Client: This site mixes acidic and basic side chains with exposed hydrophobic ones, so a binder faces both charges and greasy surface within a short, mostly helical stretch. The target is an SseB protein N-terminal domain-containing protein from Phycisphaerae.

Its sequence is: MSQASDFDELVERSRMIANKLGEQALWKAAVSLESWYFLGAGPEGDEAPAIGSLEGKPFVLVFTDQDRASDFGRRQNMRRSDARGASRSAEEMDPLVMNMDLPDAIDYMRQLKDAGVEGALFNSGAYAFQSSLIELIDRYERASRG

The starting minibinder, 75 residues long, is: SMSPRERLRVLFEEYMDAKRAGDEERAAEARARLMAEFVEVAKEYYRERGEEIPEEDLNNPSKHPKEVLELFLGL

Predicted starting complex, target first:
Amino acid sequence: MSQASDFDELVERSRMIANKLGEQALWKAAVSLESWYFLGAGPEGDEAPAIGSLEGKPFVLVFTDQDRASDFGRRQNMRRSDARGASRSAEEMDPLVMNMDLPDAIDYMRQLKDAGVEGALFNSGAYAFQSSLIELIDRYERASRG
Amino acid sequence: SMSPRERLRVLFEEYMDAKRAGDEERAAEARARLMAEFVEVAKEYYRERGEEIPEEDLNNPSKHPKEVLELFLGL
């Protein structure tokens, strides 16, 4: 699977069959990517991957490509600007997108798991998919065994 | 003539085009065509192997063997 794989299509196909084969194919594609993308959050110069909430539990926001991260972050910044009633420059609308190769991303997931983060929410939106960090790490480790 | 994989792919693309356009009626019609074609593809699979499946399971994607589901998934 390339980084440009159509994850939205795979998510929808997997939903239609509603069994573990579809779920397995989806996660195999996700852990076969070279890199995962994140939104930088927090104080300038000390940014970390953004953490969202799903059903009252903390989930790290993950994206399968840079464009998805950038689009989501830009929309989020626009909503924040509108809510404050403040005018923002084009530069302030641009999100900080961070990327990690998969070994580094998984090491970070282990740190987040130890810190109490429940899971990862991939591609937030209509075709989002999620996993607990415990399961995600296990899927990566099994996919990387020779 | 198109392979089973290509027939399913074309119909799935029609379904996704309708969904992305927000055209609920077209999406429902495309979904019905896709699922009907999936049933036909599954019947071909069983016929070629001399196998049978309960009639009620033909319309349940989760009841088919891995090889048939992989065609649906585009794998």

Consultant: Every structure and binding outcome here is a computed prediction, with no experimental measurement behind it. Each candidate is compared with the reference, the best design so far, and a substitution carries forward only when I say so.

Client: Binder E70, in helix 4, only grazes target L21. Does the E70→V candidate bind more tightly than the reference?

Consultant: No, predicted binding is weaker. Valine makes no lasting target contact, and binder F72 stops packing against target R13. Those small changes don't clearly explain the loss.

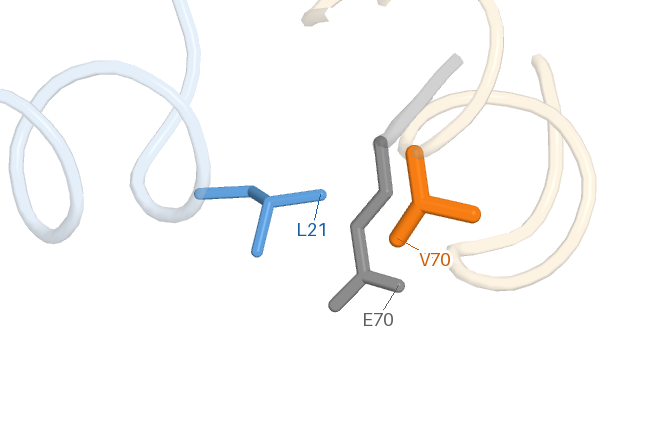
E70→V beside target L21, with the old side chain gray, the new one orange and target residues blue. Dashes in these pictures mark polar contacts in a single prediction; the description keeps to bonds found in a majority of the models.

Client: In helix 1, binder F12 lies against target E9, E12 and R13. Is binding lower or higher after F12→Y?

Consultant: Much lower, by prediction, and the candidate has no reliable placement on the target. Tyrosine adds only a hydroxyl, so the ring probably sits among the carbon stems of those charged residues, where a polar group fits poorly.

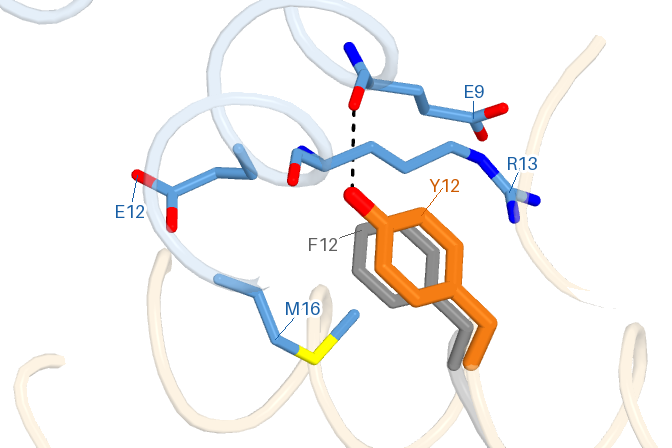
F12→Y with target E9, E12, R13 and M16.

Client: Binder P61, in a loop, touches target I17. Tell me whether P61→F raises binding.

Consultant: It doesn't; it sharply lowers predicted binding, leaving no convincing bound arrangement. Proline may shape the loop, or the phenyl ring may simply be too bulky.

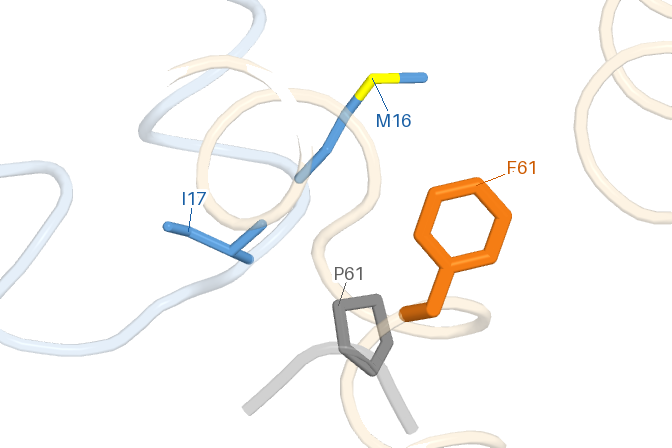
P61→F laid onto the earlier design's pose, with target M16 and I17.

Client: Binder L73, in helix 4, nestles against target R13, I17, L21 and G22. How would you characterise the impact of L73→I on the bound state?

Consultant: The modelled bound state is destabilised. Isoleucine keeps only target I17 and L21, and binder F72 loses its packing with target R13. The two isomers are similarly hydrophobic, which suggests that the position of the branch matters.

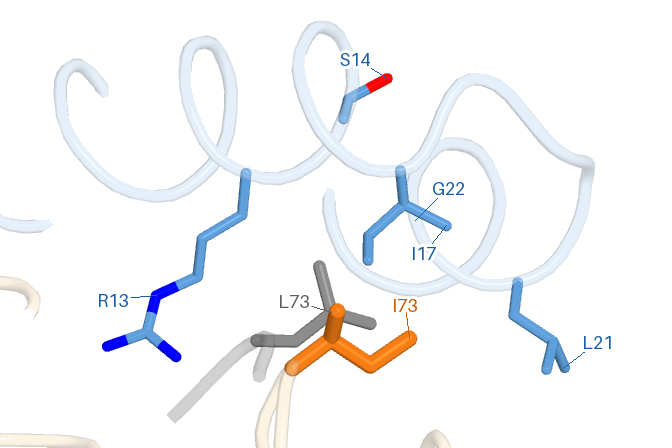
L73→I amid target R13, S14, I17, L21 and G22.

Client: In the same helix, binder L69 rests on target L21. Would you expect L69→F to help engagement?

Consultant: No, I expect it to hinder engagement. The ring reaches target I17 as well as L21, but contacts shift elsewhere. Binder S62 hydrogen-bonds to target N19, and binder R9 pairs with target E9 while nearing the positive target R13. Binder K19 loses its salt bridge to target E12, and binder K66 leaves target L21. The extra bulk may nudge the whole binder.

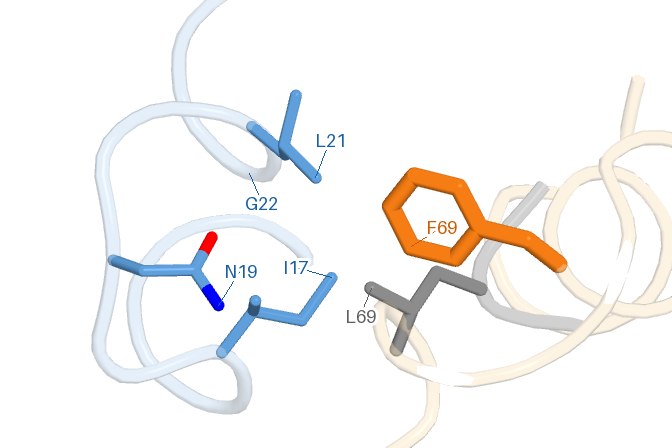
L69→F with target I17, N19, L21 and G22.

Client: Back to binder F12, lying across target E9, E12 and R13. Does F12→T give tighter binding than the reference?

Consultant: No, computed binding is far weaker, with no dependable docking position. Threonine is small and polar, and presumably cannot replace the ring's broad nonpolar face.

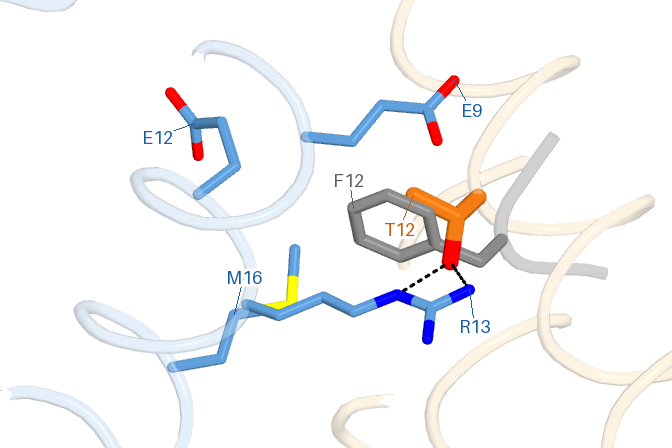
F12→T among target E9, E12, R13 and M16.

Client: Binder F72, in helix 4, contacts target R13, M16 and I17, with a backbone hydrogen bond to that arginine. Is binding lower or higher after F72→S?

Consultant: Neither; the prediction is essentially the same. Serine keeps the backbone bond but loses the packing, and binder L73 lets go of target L21 and G22. The ring apparently contributes less than its contacts suggest.

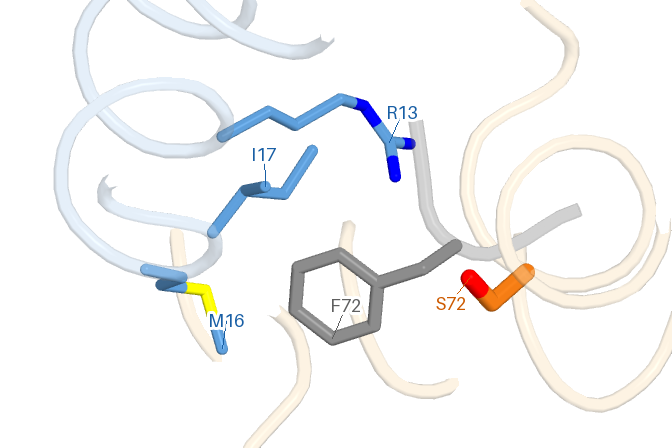
F72→S beside target R13, M16 and I17.

Client: Binder K66, also in helix 4, leans on target L21. Does K66→I raise binding?

Consultant: It doesn't; predicted binding falls. Isoleucine still touches target L21, but binder F72 and L73 both lose packing against target R13. Perhaps a stiff, branched side chain seats the helix less well than flexible lysine.

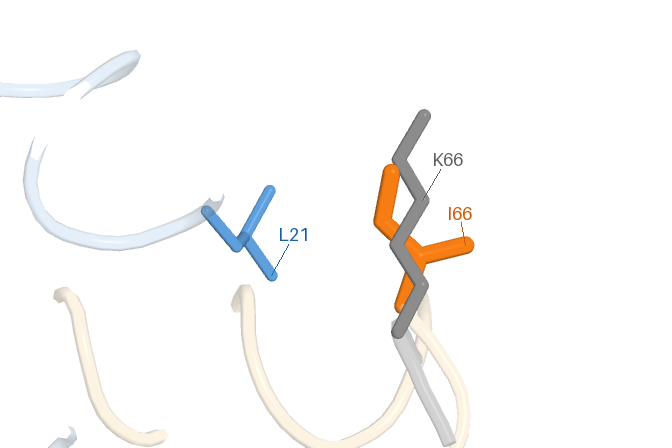
K66→I next to target L21.

Client: In helix 1, binder K19 lies along target E12 and forms a salt bridge with it. What does K19→H do to the bound state?

Consultant: Its computed stability is about the same. Histidine instead packs against and hydrogen-bonds to target Y127, which binder R20 now touches too, while binder F72 loses packing with target R13. Gains and losses plausibly cancel, and the reference keeps lysine.

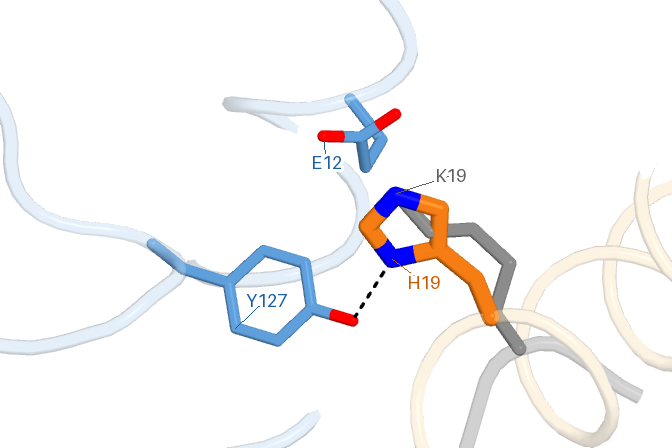
K19→H with target E12 and Y127.

Client: Binder R9, in helix 1, just brushes target R13. Should R9→D help the binder engage?

Consultant: Yes, it is predicted to help. Aspartate forms a salt bridge with target R13, so the likely gain comes from replacing a like charge with an opposite one. This candidate becomes the reference.

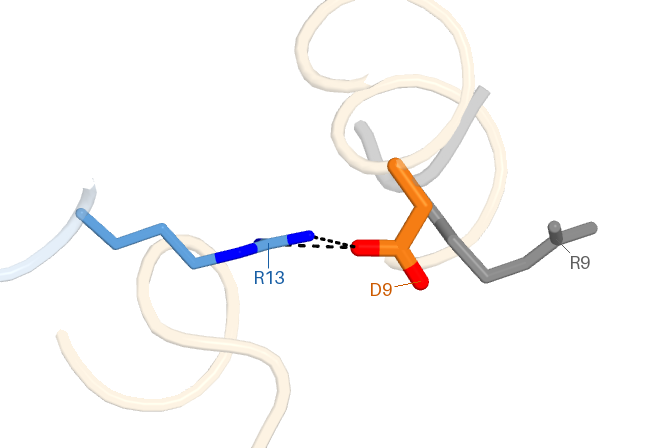
R9→D beside target R13.

Client: With binder D9 now paired to target R13, does the D9→I candidate bind more tightly?

Consultant: No, modelled binding is far weaker. Isoleucine only skims target M1, the salt bridge is gone, and binder F72 no longer packs against target R13. This suggests that the negative charge itself matters, beyond removing arginine.

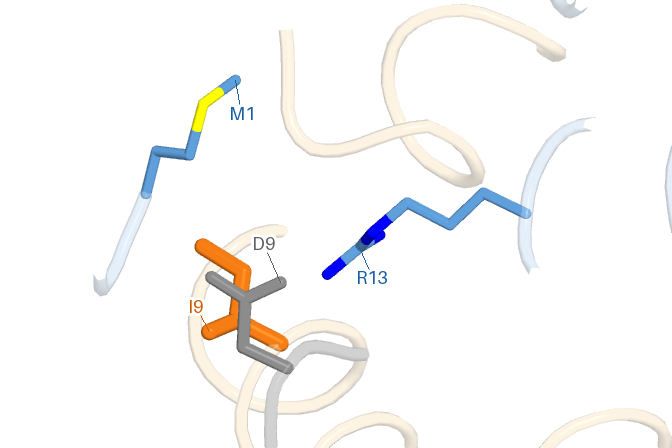
D9→I with target M1 and R13.

Client: Binder L73 still spans target R13, I17, L21 and G22. Is binding lower or higher after L73→H?

Consultant: Lower, in the prediction. Histidine holds only target L21 and G22. Binder M16 gains contact with target D8, and binder M35 with target M16 and I17, without making up the difference. Like isoleucine, histidine seems unable to match leucine's fit.

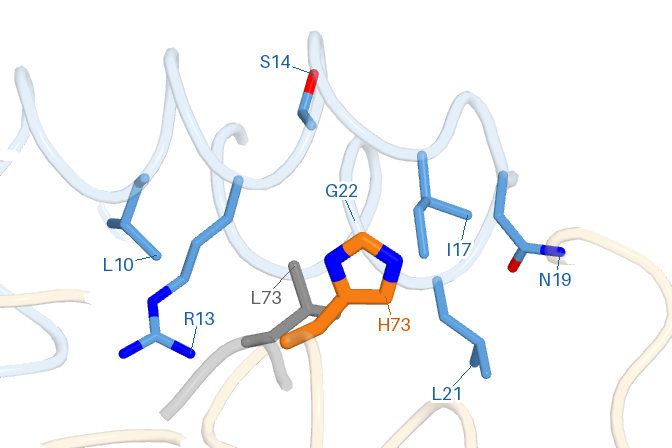
L73→H amid target L10, R13, S14, I17, N19, L21 and G22.

Client: Binder Y15, in helix 1, hydrogen-bonds to target E12 and packs against it and target M16. Say whether Y15→W raises binding.

Consultant: It doesn't; predicted binding drops steeply, and no well-defined complex emerges. Tryptophan lacks the hydroxyl, and its larger ring system probably doesn't fit.

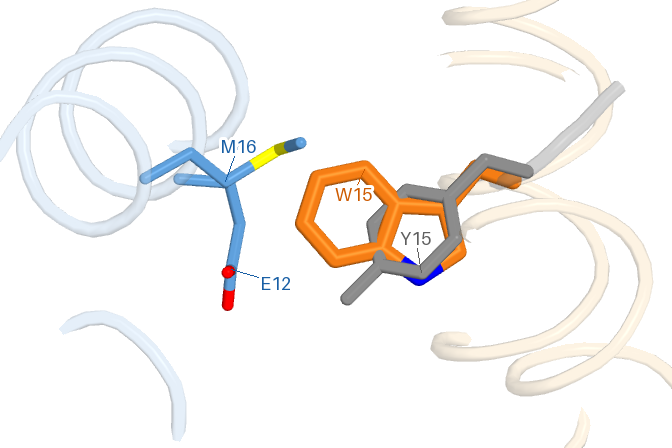
Y15→W beside target E12 and M16.

Client: The binder's terminal loop residue, L75, sits against target A25. How does L75→M affect the bound state?

Consultant: It is predicted to be destabilised. Methionine still meets target A25, and binder M16 picks up target D8, so the contacts leave this loss unexplained.

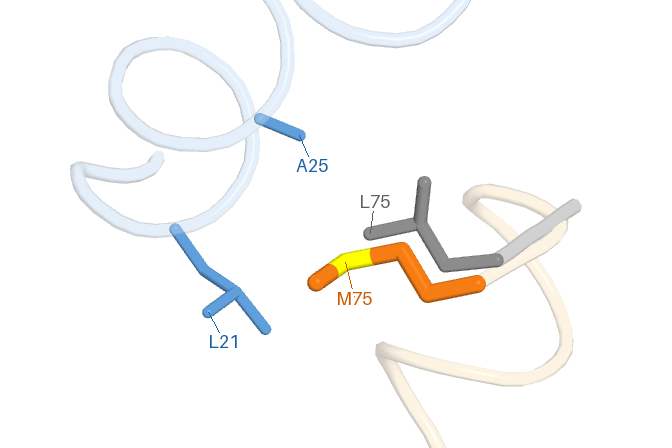
L75→M near target L21 and A25.

Client: In the present reference, binder F12 touches target M16 as well as E9, E12 and R13. Would you expect F12→Y to help here?

Consultant: No, I expect it to hinder engagement severely. Again the binder finds no trustworthy placement. Even with aspartate at binder position 9, the added hydroxyl appears to be poorly tolerated.

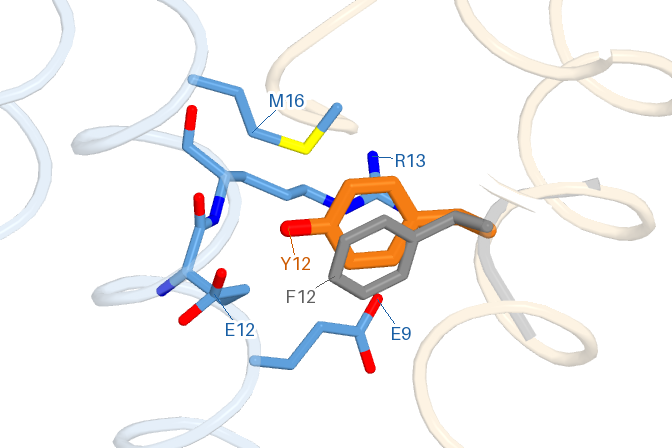
F12→Y surrounded by target E9, E12, R13 and M16.

Client: Binder E13, in helix 1, sits near target E9, another acid. Does the E13→K candidate bind more tightly than the reference?

Consultant: Yes, it is predicted to bind more tightly. Lysine packs along target E9 and forms a salt bridge with it. Turning repulsion into attraction probably outweighs a new like-charge approach between binder K19 and target R15. The reference now carries R9→D/E13→K.

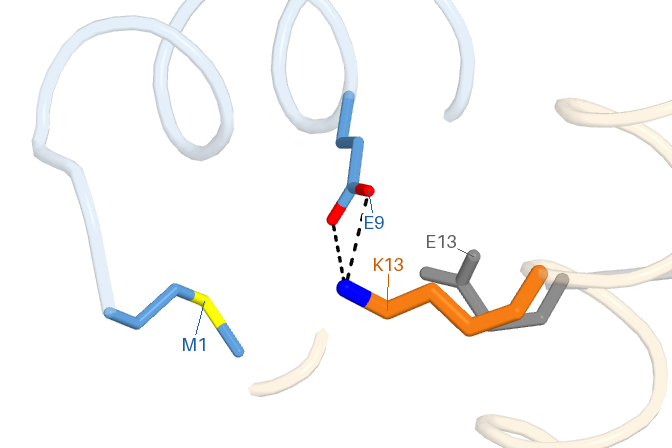
E13→K with target M1 and E9.

Client: Binder Y15 retains its hydrogen bond to target E12 and its packing with target E12 and M16. Is binding lower or higher after Y15→Q?

Consultant: Computed binding is far lower. Glutamine keeps the hydrogen bond but loses the packing. Binder K13 also loses its salt bridge, though binder M16 gains target D8 and binder K19 moves clear of target R15. With tryptophan also disfavored, the site seems to need tyrosine's particular shape.

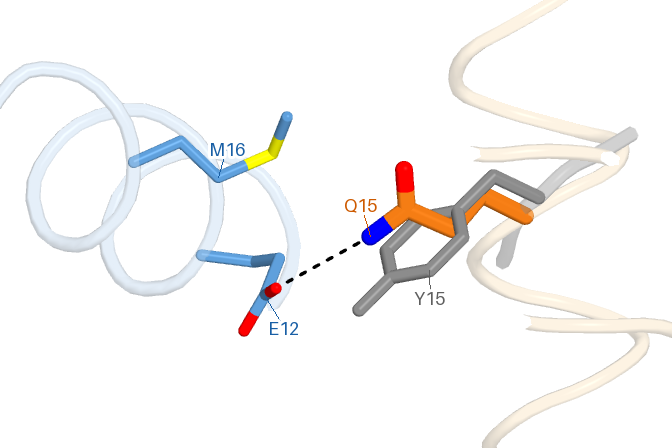
Y15→Q next to target E12 and M16.

Client: The binder's own M16, in helix 1, contacts target E9, E12 and Y127. Does M16→F raise binding?

Consultant: It does, by prediction. Phenylalanine keeps those partners and adds target D8, while binder L69 reaches target N19. Binder K13 nears the like-charged target R13 as binder K19 leaves target R15. A broad, rigid ring likely covers this surface better, and the substitution joins the reference.

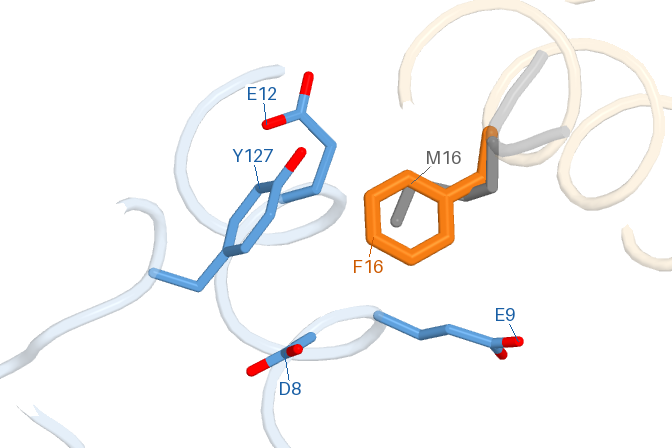
M16→F among target D8, E9, E12 and Y127.

Client: From helix 2, binder L34 presses against target M16. What is the impact of L34→N on the bound state?

Consultant: The modelled complex is strongly destabilised. Asparagine hardly reaches target M16, and binder L69 loses target N19. A polar amide is probably a poor cover for that hydrophobic methionine.

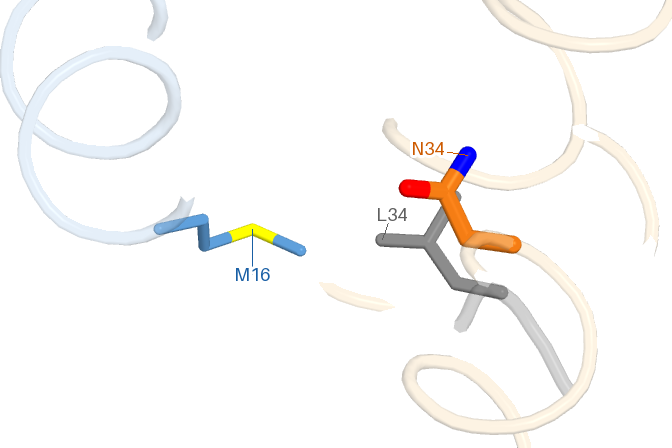
L34→N beside target M16.

Client: Which design comes out best overall?

Consultant: The one carrying R9→D/E13→K/M16→F, all in helix 1. It is predicted to bind far better than the start, with a confidently modelled interface.

Its sequence is: SMSPRERLDVLFKEYFDAKRAGDEERAAEARARLMAEFVEVAKEYYRERGEEIPEEDLNNPSKHPKEVLELFLGL

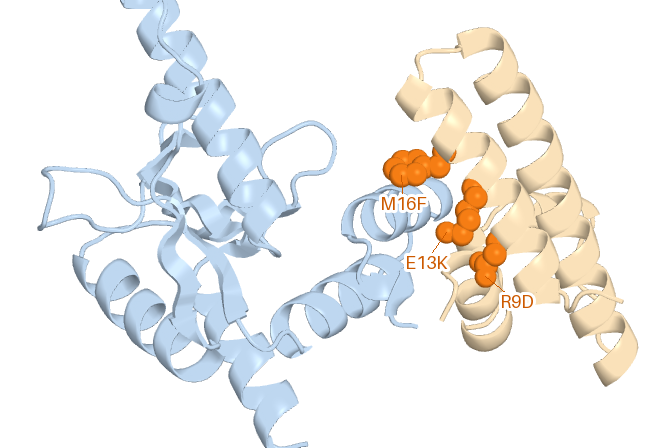
The whole final complex, with the target pale blue, the binder pale orange and side chains that differ from the start as orange spheres.

Client: So what does this target want from a binder?

Consultant: The predictions favor matched charges along helix 1: an acid at binder position 9 facing target R13, and a base at binder position 13 facing target E9. Beside these they favor aromatic rings, with binder F12, Y15 and F16 covering the surface around target E12. Charged residues have carbon stems that can be packed against too.

On the hydrophobic patch, they favor binder L34 against target M16, binder P61 against target I17, and binder L73 across target R13, I17, L21 and G22. Binder K66, L69, E70 and L75 each outperform the one alternative tried, whereas positions 19 and 72 tolerate histidine and serine respectively.

The largest predicted losses show what to avoid in the binder: a hydroxyl-bearing residue at 12, tryptophan or glutamine at 15, a polar amide at 34, a bulky ring at 61, and a hydrophobic replacement for the acid at 9.